Antibody mutations against a mycobacterial DprA winged helix domain

The antibody covered a surface built from helices, short stretches of strand and their connecting loops, where aliphatic side chains lay among several arginines. This surface belonged to the DprA winged helix domain-containing protein of Mycobacterium sp. 1245111.1, and the sequence used may be just one domain of that protein.

Target: MAGSRRTGCAKQGEPMSTSANGDELGAQVLNLLQAKDQPLGSILRALAAQGVSRAVASNTIDTLIHQGRIVVTDQRRVQLVRNQPAEAAG

Starting antibody Fv: VH: QVHLVQSGAEVKEPGSSVTVSCKASGGSFSTAIISWVRQAPGQGLEWMGGIDLDSGGTTSAQRFQGRVTFTADESTTTVYMDLSSLRSDDTAVYYCARGLPLNWREYLRSYYSGFDSWGQGTLVTVSS VL: EIVMTQSPATLSLSSGERATLSCRASRSVNNRLAWYQQKPGQAPRLLIYDASKRATGFSARFAGSGSGTEFTLTISSLQSEDSAIYYCQQFYDDDGLTFGQGTKVEIK

Predicted starting complex, target first:
């Protein structure tokens, strides 16, 4: 289960299998982007497969853009904004 | 200008499968979404599904799920519709169609927009 | 699925008359609606998209209006080349881009 909530080793009583809030959905999107950028359609379809409505998915994307966490290109690719690029071998 | 050219007419036996190809030329291919629409003789239009060429994602209309597959070959800018388990009521003209270009904010609202380019149609006849 | 219902089934009018075609959706499709013109033996041709935007190559005689569940296509001065079947289609439900059954427009 993708989640951004900081909890030490504490267990939650029930998994959040019936719905997710915006912070949890945002974390899922960021996780999908960790290895590489993705087509926007791939992100939207992954969220739809979990039962996320298009309206909620769109709001999630908009929120991440507003926070400066992702960008979307004119070719509809979603890229993670990285503030510290890998250090060139020095 | 976008131009869509489809493969030729087919006559098929019941229970068999058919593949119709649709080659796109001109215009941008990378953000195109290609749909398939059929029209039985004397009947209206029926959307079958489509393929998003940048993600490879597909959607099939519920009544065709399990029987239709959409694929694409980006190197030749060609999409394919495969329809299996053919029966006589699958006799129709099959069209490919391209949706209007969408910026990514429009795409967030829906994957599809009006179909502004259409192939010439492919008659598939399923006979006994 | 969203059912699209067109009326009338056939519209017979004289040249120069105003044609009014209706399209009703079983639930709201916002402005996600297109109209197509199809002549015998030809593929459909996009006429109106996003409910009211006219496609390239059609004169201002064609106007689309409406939102939600009720949409109208108007041809302000019917000409012989406008004889065709007109289809509406909703784009709101990505899993089922349903068409109306068509309205045949003919010049009497």
């Amino acid at each position: 289960m993708a989640g951004s909530r900081r909890t030490g080793c504490a267990k939650q009583g029930e998994p959040m299998s019936t719905s997710a809030n915006g912070d949890e959905l945002g974390a899922q999107v960021l996780n999908l982007l960790q290895a590489k950028d993705q087509p926007l359609g791939s992100i939207l379809r992954a969220l739809a497969a979990q039962g996320v409505s298009r309206a909620v998915a769109s709001n999630t994307i908009d929120t991440l853009i507003h926070q400066g966490r992702i960008v979307v290109t004119d070719q509809r690719r979603v890229q993670l904004v990285r503030n510290q690029p890998a250090e060139a071998a020095g | 200008q976008v131009h869509l050219v489809q493969s030729g007419a087919e006559v098929k036996e019941p229970g068999s499968s058919v593949t119709v190809s649709c080659k796109a030329s001109g215009g941008s291919f990378s953000t195109a979404i290609i749909s398939w629409v059929r029209q039985a003789p004397g009947q209206g239009l029926e959307w079958m599904g489509g393929i998003d060429l940048d993600s490879g994602g597909t959607t099939s209309a519920q009544r065709f799920q399990g029987r239709v597959t959409f694929t694409a070959d980006e190197s030749t800018t060609t999409v394919y519709m495969d329809l299996s388990s053919l029966r006589s009521d699958d006799t129709a003209v099959y069209y490919c169609a391209r949706g209007l270009p969408l910026n990514w904010r429009e795409y967030l609202r829906s994957y599809y927009s009006g179909f502004d380019s259409w192939g010439q149609g492919t008659l598939v006849t399923v006979s006994s | 699925e969203i059912v699209m219902t067109q009326s009338p089934a056939t519209l017979s009018l004289s040249s120069g008359e105003r044609a009014t075609l209706s399209c009703r959706a079983s639930r709201s499709v916002n402005n996600r609606l297109a109209w197509y013109q199809q002549k015998p033996g030809q593929a459909p041709r996009l006429l109106i998209y996003d409910a009211s935007k006219r496609a390239t190559g059609f004169s201002a005689r064609f106007a689309g209006s409406g939102s939600g569940t009720e949409f109208t296509l108007t041809i302000s001065s019917l000409q012989s080349e406008d004889s065709a079947i007109y289809y509406c289609q909703q784009f709101y439900d990505d899993d089922g881009l349903t068409f109306g059954q068509g309205t045949k427009v003919e010049i009497k």

All structures and outcomes here came from computation, and none from an assay. Each step mutated the template, meaning the best design up to that point. Antibody residues are marked heavy or light and numbered sequentially along each chain; unmarked residues belong to the target.

At the start, heavy Trp104, Tyr107, Leu108 and Tyr111, all in CDR-H3, lay across a patch that included the target's Leu40, Leu44, Ile61, Ile65 and Val72. Heavy Asp52, heavy Asp54 and light Asp94 formed salt bridges with Arg45, Arg76 and Arg54, respectively.

Step 1. Heavy Thr31 to Arg, in CDR-H1, made predicted binding about the same. Both residues hydrogen-bonded to Arg76 through their backbone, which needs no particular side chain. The longer arginine also rested against Gln75, with no evident benefit, and the template stayed as it was.

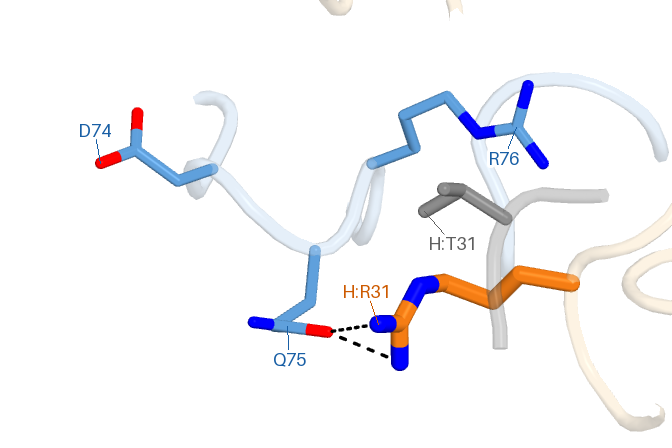
Heavy Thr31 to Arg beside Asp74, Gln75 and Arg76, with the old side chain in gray, the new one in orange and the target's residues in blue. Throughout, dashed lines are the polar contacts of just the one model drawn; some don't hold up in repeat predictions, and the text doesn't count them.

Step 2. Benchmarked against the template, the variant with heavy Ala32 to Ser, Ser55 to Tyr and Trp104 to Ala ranked far lower for predicted binding. Heavy Trp104 had filled the space among Leu40, Ile65, Val72 and Arg76; alanine only grazed that area, and the antibody shifted. In CDR-H2, heavy Tyr55 extended the serine's contact with Gly41 to Pro39, Ser42 and Arg45, while heavy position 32 made no lasting contact either way. Losing the large ring seemed the likeliest cause, although it was not tested alone. The set was dropped.

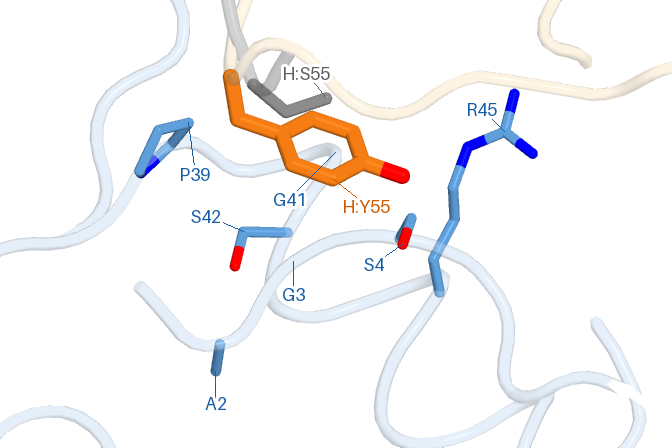
Heavy Ser55 to Tyr near Pro39, Gly41, Ser42 and Arg45, with the earlier antibody superposed on the new pose.

Step 3. Grafting heavy Leu108 to Gly onto the template greatly loosened its predicted grip on the target. The leucine had nestled against Leu40, Leu44, Ser58 and Ile61, with its backbone hydrogen-bonded to Arg54 and Ser58. The variant could not be placed reliably on the target. Glycine probably left a hydrophobic hollow empty and may also have made the loop floppier, so leucine stayed.

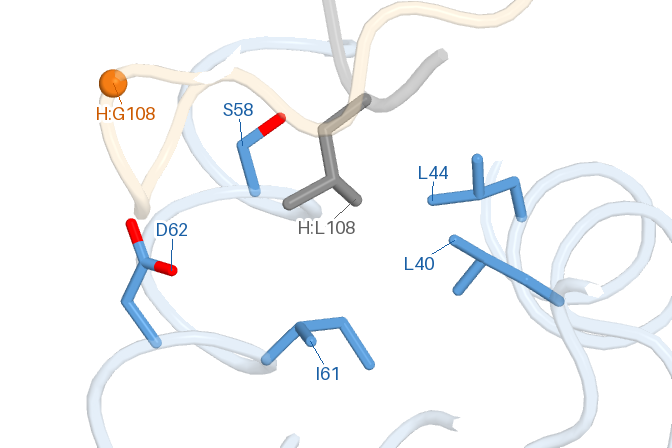
Heavy Leu108 to Gly among Leu40, Leu44, Ser58 and Ile61, with the variant superposed on the earlier pose.

Step 4. Heavy Asp54 to Met with heavy Asn103 to Ser left the antibody about as potent at binding as the template, by prediction. Methionine gave up the CDR-H2 salt bridge to Arg76 and lay against Pro39 and Arg77 instead. Heavy position 103, in CDR-H3, had no stable contact before or after. The new packing may have compensated for the lost charge pair, but neither mutation was kept.

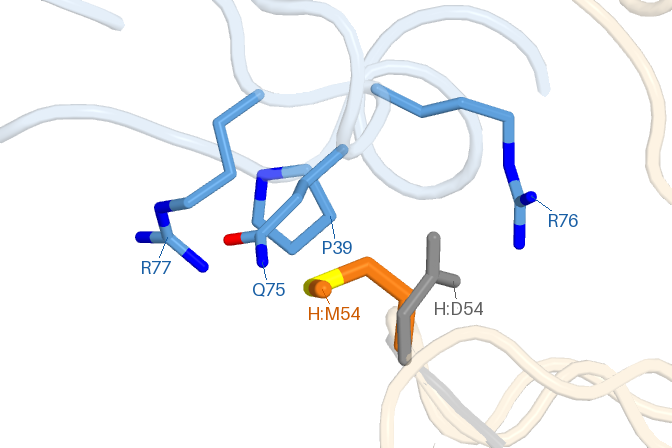
Heavy Asp54 to Met near Pro39, Arg76 and Arg77.

Step 5. The modelled interface after light Asp94 to Glu, in CDR-L3, was plausibly more stable. The salt bridge to Arg54 remained, now made by a side chain one carbon longer. Nearby, the backbone hydrogen bond to Arg54 passed from heavy Leu108 to heavy Arg109, and heavy Tyr111 lost contact with Leu44. The extra reach may have let the charges pair more comfortably as CDR-H3 settled. This variant became the template.

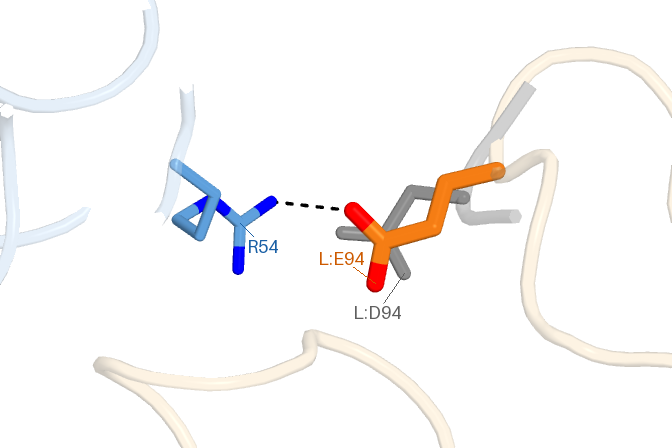
Light Asp94 to Glu beside Arg54.

Step 6. Heavy Trp104 to Tyr made predicted binding weaker. In this template the tryptophan touched Leu40, Ile65 and Val72. Tyrosine held the latter two and met Arg76 but lost Leu40; the antibody also moved, and heavy Thr31 stopped packing against Arg76. A smaller, more polar ring apparently could not span the patch as the indole did. Tryptophan was retained.

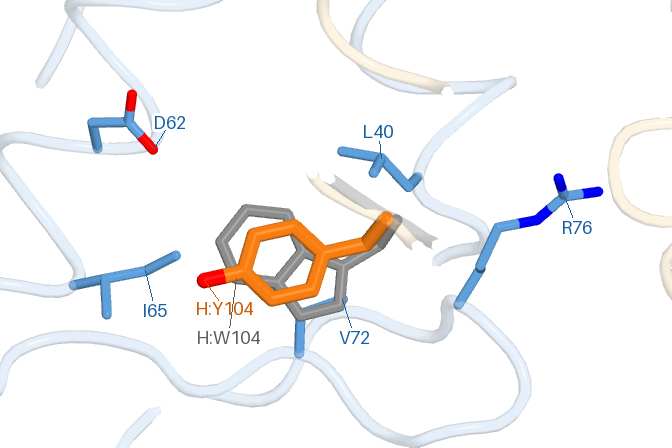
Heavy Trp104 to Tyr among Leu40, Ile65, Val72 and Arg76, with the earlier antibody superposed on the new pose.

Step 7. Against the template, the heavy Asp54 to Phe variant ranked far lower for predicted binding and was discarded. Both side chains lay against Pro39, but with phenylalanine the pose changed and heavy Thr31 lost its packing on Arg76. Charge loss alone was a poor explanation, since methionine had been tolerated in step 4. A rigid ring may have been harder to accommodate than a flexible chain.

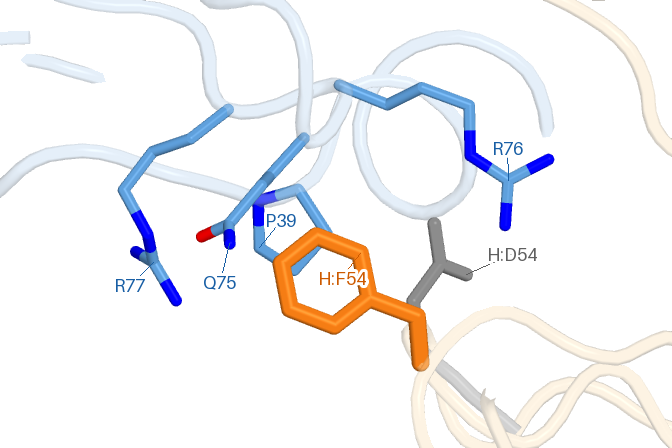
Heavy Asp54 to Phe near Pro39, Arg76 and Arg77, with the earlier antibody superposed on the new pose.

Step 8. Grafting heavy Thr31 to Arg and heavy Tyr111 to Phe onto the template improved its predicted grip. Heavy Arg31 made the same contacts with Gln75 and Arg76 as the threonine had in this template. Heavy Phe111 kept the tyrosine's packing on Arg45 and Arg54 and recovered Leu44, perhaps because a ring without the hydroxyl sat more easily against a leucine. The neutral result of step 1 pointed toward the phenylalanine, though that test had used an earlier template. Both mutations were carried forward.

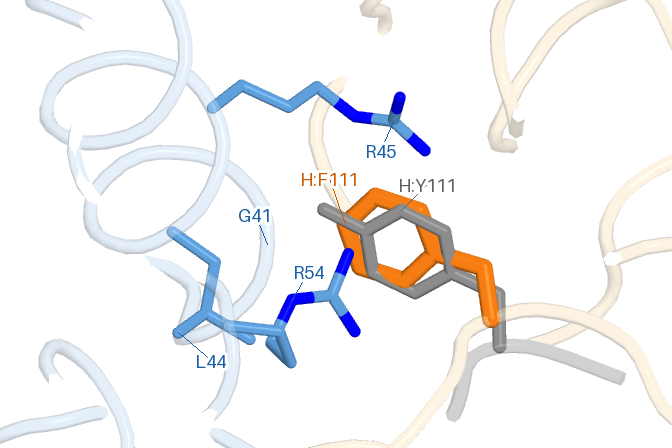
Heavy Tyr111 to Phe beside Leu44, Arg45 and Arg54.

Step 9. Light Phe91 to Leu left the antibody about equally potent at binding in the prediction. Neither side chain at this CDR-L3 position was in sustained contact with the target, which probably explained the indifference. The template was unchanged.

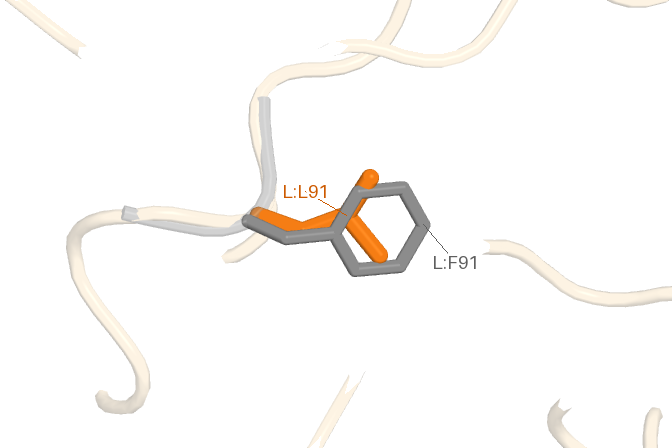
Light Phe91 to Leu, with the earlier antibody superposed on the new pose and no target residue near enough to draw.

Step 10. After heavy Ser55 to Asp, Asn103 to Thr and Ser110 to Asn, the modelled interface was plausibly more stable. The serine at heavy position 55 had simply rested on Gly41 and Ser42. Aspartate added packing on Pro39, hydrogen bonds to the side chain and backbone of Ser42, and a salt bridge to Arg45. A carboxylate suits such a spot, near the start of a helix where backbone amides are often exposed. In CDR-H3, heavy position 103 still had no steady contact and heavy position 110 still only brushed Arg54. The aspartate was therefore the likely contributor, though not isolated, and all three entered the template.

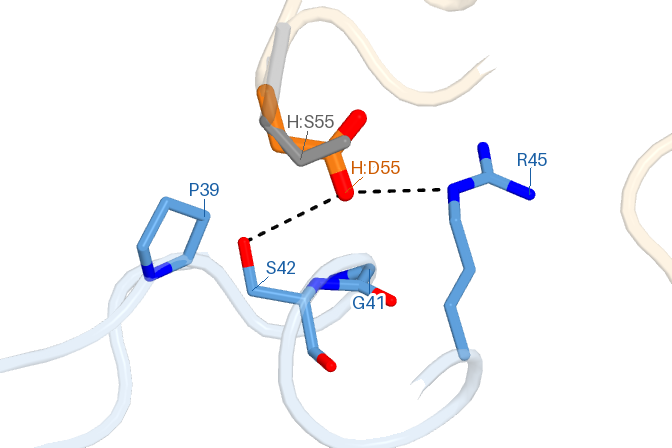
Heavy Ser55 to Asp beside Pro39, Gly41, Ser42 and Arg45.

Step 11. Heavy Arg31 to Lys, Asp55 to Glu and Tyr107 to Trp together made predicted binding much weaker. Heavy Lys31 kept the backbone bond to Arg76 but no longer packed on it, and gained a hydrogen bond to the Gln75 backbone. Heavy Glu55 preserved the polar links to Ser42 and Arg45, while its packing moved from Pro39 and Ser42 toward Arg45. Heavy Trp107 still touched Leu40, Gly41 and Arg76 but lost Leu44 and the backbone bond to Arg54. The larger ring may have fitted poorly, though the blame could not be divided. None was adopted.

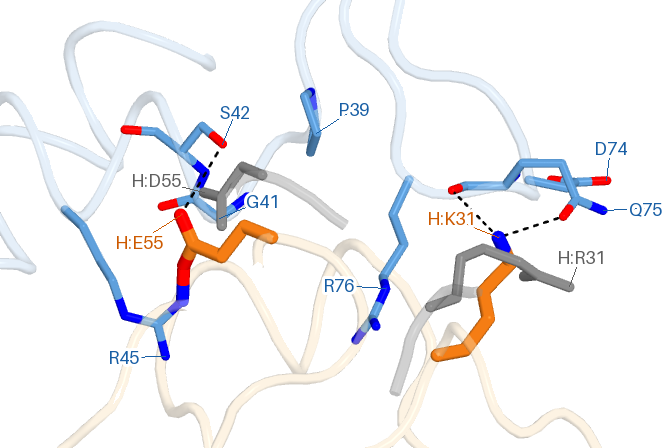
Heavy Asp55 to Glu and heavy Arg31 to Lys, with Ser42, Arg45, Gln75 and Arg76.

Step 12. The variant with heavy Arg31 to His, Ala32 to Trp and Asn110 to His ranked about level with the template for predicted binding. Heavy His31 packed on Gln75 and Arg76 but lacked the backbone bond to Arg76, which heavy Leu102 now supplied. Heavy Trp32 found no steady contact where alanine had grazed Arg76, and heavy His110 stayed at the fringe of Arg54. Heavy Asp54 lost its salt bridge and heavy Asp55 some packing, with little net effect. This edge of the site seemed adaptable, and the template stood.

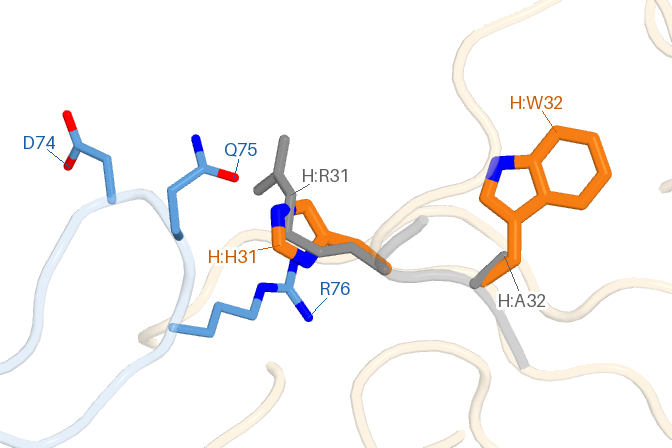
Heavy Arg31 to His and heavy Ala32 to Trp near Asp74, Gln75 and Arg76.

Step 13. Adding heavy Ala32 to Ile, Asp52 to Ile and Tyr107 to Phe to the template sharply loosened its predicted grip. Heavy Phe107 reproduced the tyrosine's contacts, and heavy Ile32 was as marginal as the alanine. In CDR-H2, however, heavy Ile52 lost the salt bridge and most contact with Arg45. Heavy Asp55 also lost its own bridge to Arg45, along with its packing and side-chain hydrogen bond at Ser42. The two aspartates seemed to work as a unit, making heavy Ile52 the main suspect in a set that was rejected whole.

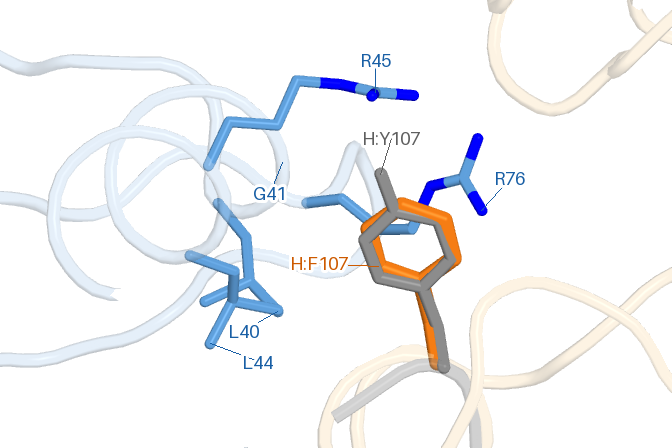
Heavy Tyr107 to Phe among Leu40, Gly41, Leu44 and Arg76.

Step 14. Heavy Trp104 to Met with heavy Phe111 to Asp rendered the antibody far less potent at binding, by prediction, and was not kept. No dependable pose emerged. The mutations removed one ring from the Leu40, Ile65 and Val72 patch and another from Leu44, Arg45 and Arg54. Despite the neighbouring arginines, aspartate may have been ill suited to a space bordered by leucine, but either change could have caused the loss.

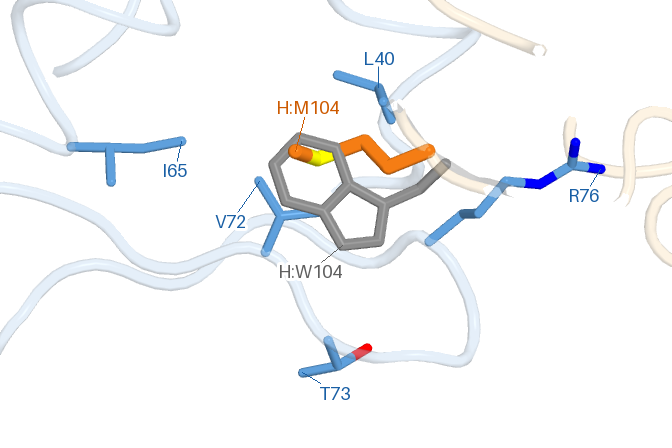
Heavy Trp104 to Met among Leu40, Ile65, Val72 and Arg76, with the variant superposed on the earlier pose.

Step 15. The modelled interface after heavy Arg31 to Gly, Arg105 to Phe and Asn110 to Gln was plausibly about as stable as before. Heavy Gly31 lost the packing on Gln75 and Arg76 but kept its backbone bond, and heavy Leu102 added another to Arg76. In CDR-H3, heavy positions 105 and 110 only skimmed Asp62 and Arg54, respectively, before and after. Heavy Asp55 lost packing on Ser42, heavy Trp104 lost Leu40, and heavy Leu108 lost its bond to Ser58; the contacts did not fully explain why this cost so little. The template was retained.

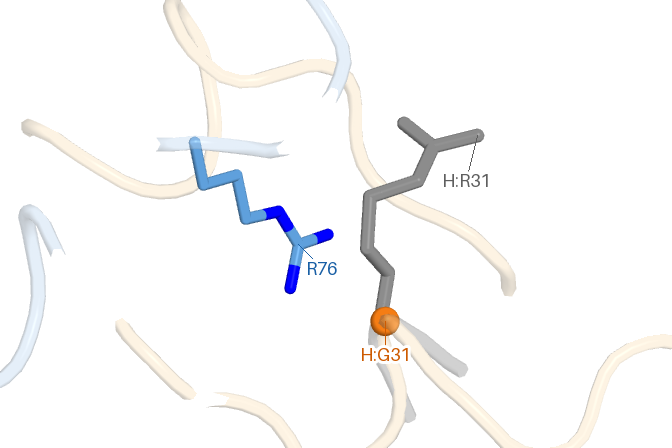
Heavy Arg31 to Gly beside Arg76, with the earlier antibody superposed on the new pose.

Step 16. Benchmarked against the template, the variant with heavy Asp54 to Trp, Gly57 to Ser and Leu108 to Phe ranked far lower for predicted binding. Its position on the target was uncertain, so no new contacts could be read. Heavy Asp54 had paired with Arg76, heavy Gly57 in CDR-H2 had grazed Arg45, and heavy Leu108 had sat among Leu40, Leu44, Ser58 and Ile61. An aromatic at heavy position 54 echoed step 7, and phenylalanine may have crowded the leucine's hollow, but the effects were not separable. The set was dropped.

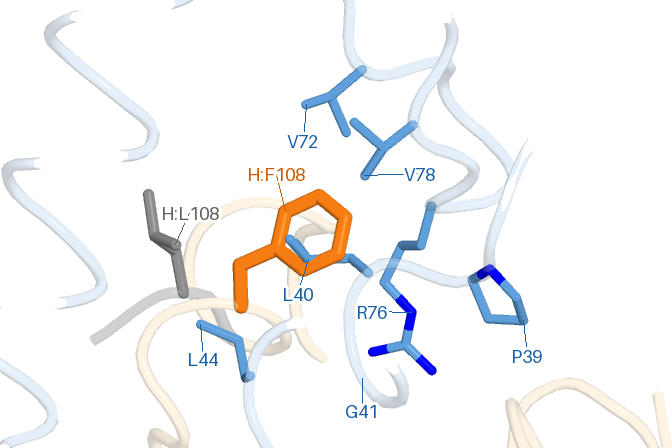
Heavy Leu108 to Phe near Leu40, Gly41 and Leu44, with the variant superposed on the earlier pose.

The best design was the template from step 10, which ranked far above the start for predicted binding and had a confidently modelled interface. It carried heavy Arg31, Asp55, Thr103, Asn110 and Phe111, plus light Glu94. In its model, heavy Arg109 also packed on Ser58 and formed a salt bridge with Asp62.

Final antibody Fv: VH: QVHLVQSGAEVKEPGSSVTVSCKASGGSFSRAIISWVRQAPGQGLEWMGGIDLDDGGTTSAQRFQGRVTFTADESTTTVYMDLSSLRSDDTAVYYCARGLPLTWREYLRNFYSGFDSWGQGTLVTVSS VL: EIVMTQSPATLSLSSGERATLSCRASRSVNNRLAWYQQKPGQAPRLLIYDASKRATGFSARFAGSGSGTEFTLTISSLQSEDSAIYYCQQFYDEDGLTFGQGTKVEIK

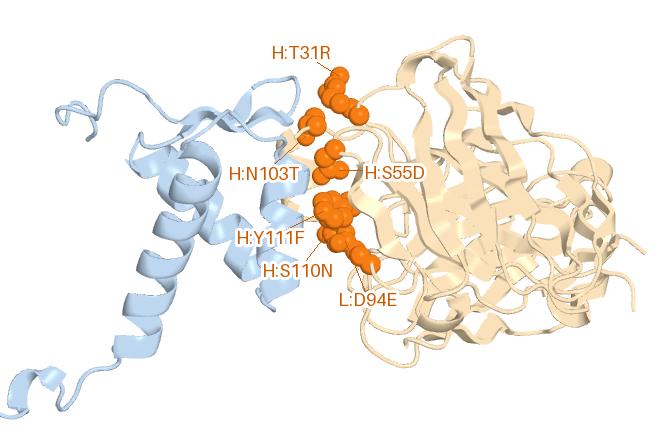
The whole final complex, with the target in pale blue, the antibody in pale orange and side chains that differ from the start as orange spheres.

For this target, the predictions favored a hydrophobic CDR-H3 core flanked by acidic side chains. The core was heavy Trp104 over Leu40, Ile65 and Val72, heavy Leu108 against Leu40, Leu44 and Ile61, heavy Tyr107 across Leu40, Gly41 and Leu44, and heavy Phe111 between Leu44, Arg45 and Arg54. Around it, they favored aspartates at heavy positions 52 and 55 for Arg45 and Ser42, and glutamate at light position 94 for Arg54. Heavy positions 31, 32, 103, 105 and 110 and light position 91 appeared permissive.

The clearest things to avoid, each tested alone, were tyrosine at heavy position 104, glycine at heavy position 108 and phenylalanine at heavy position 54. With less certainty, because they came in combinations, the predictions also disfavored alanine or methionine at heavy position 104, larger side chains at heavy positions 107 and 108, an acid at heavy position 111, and removing the charge at heavy position 52.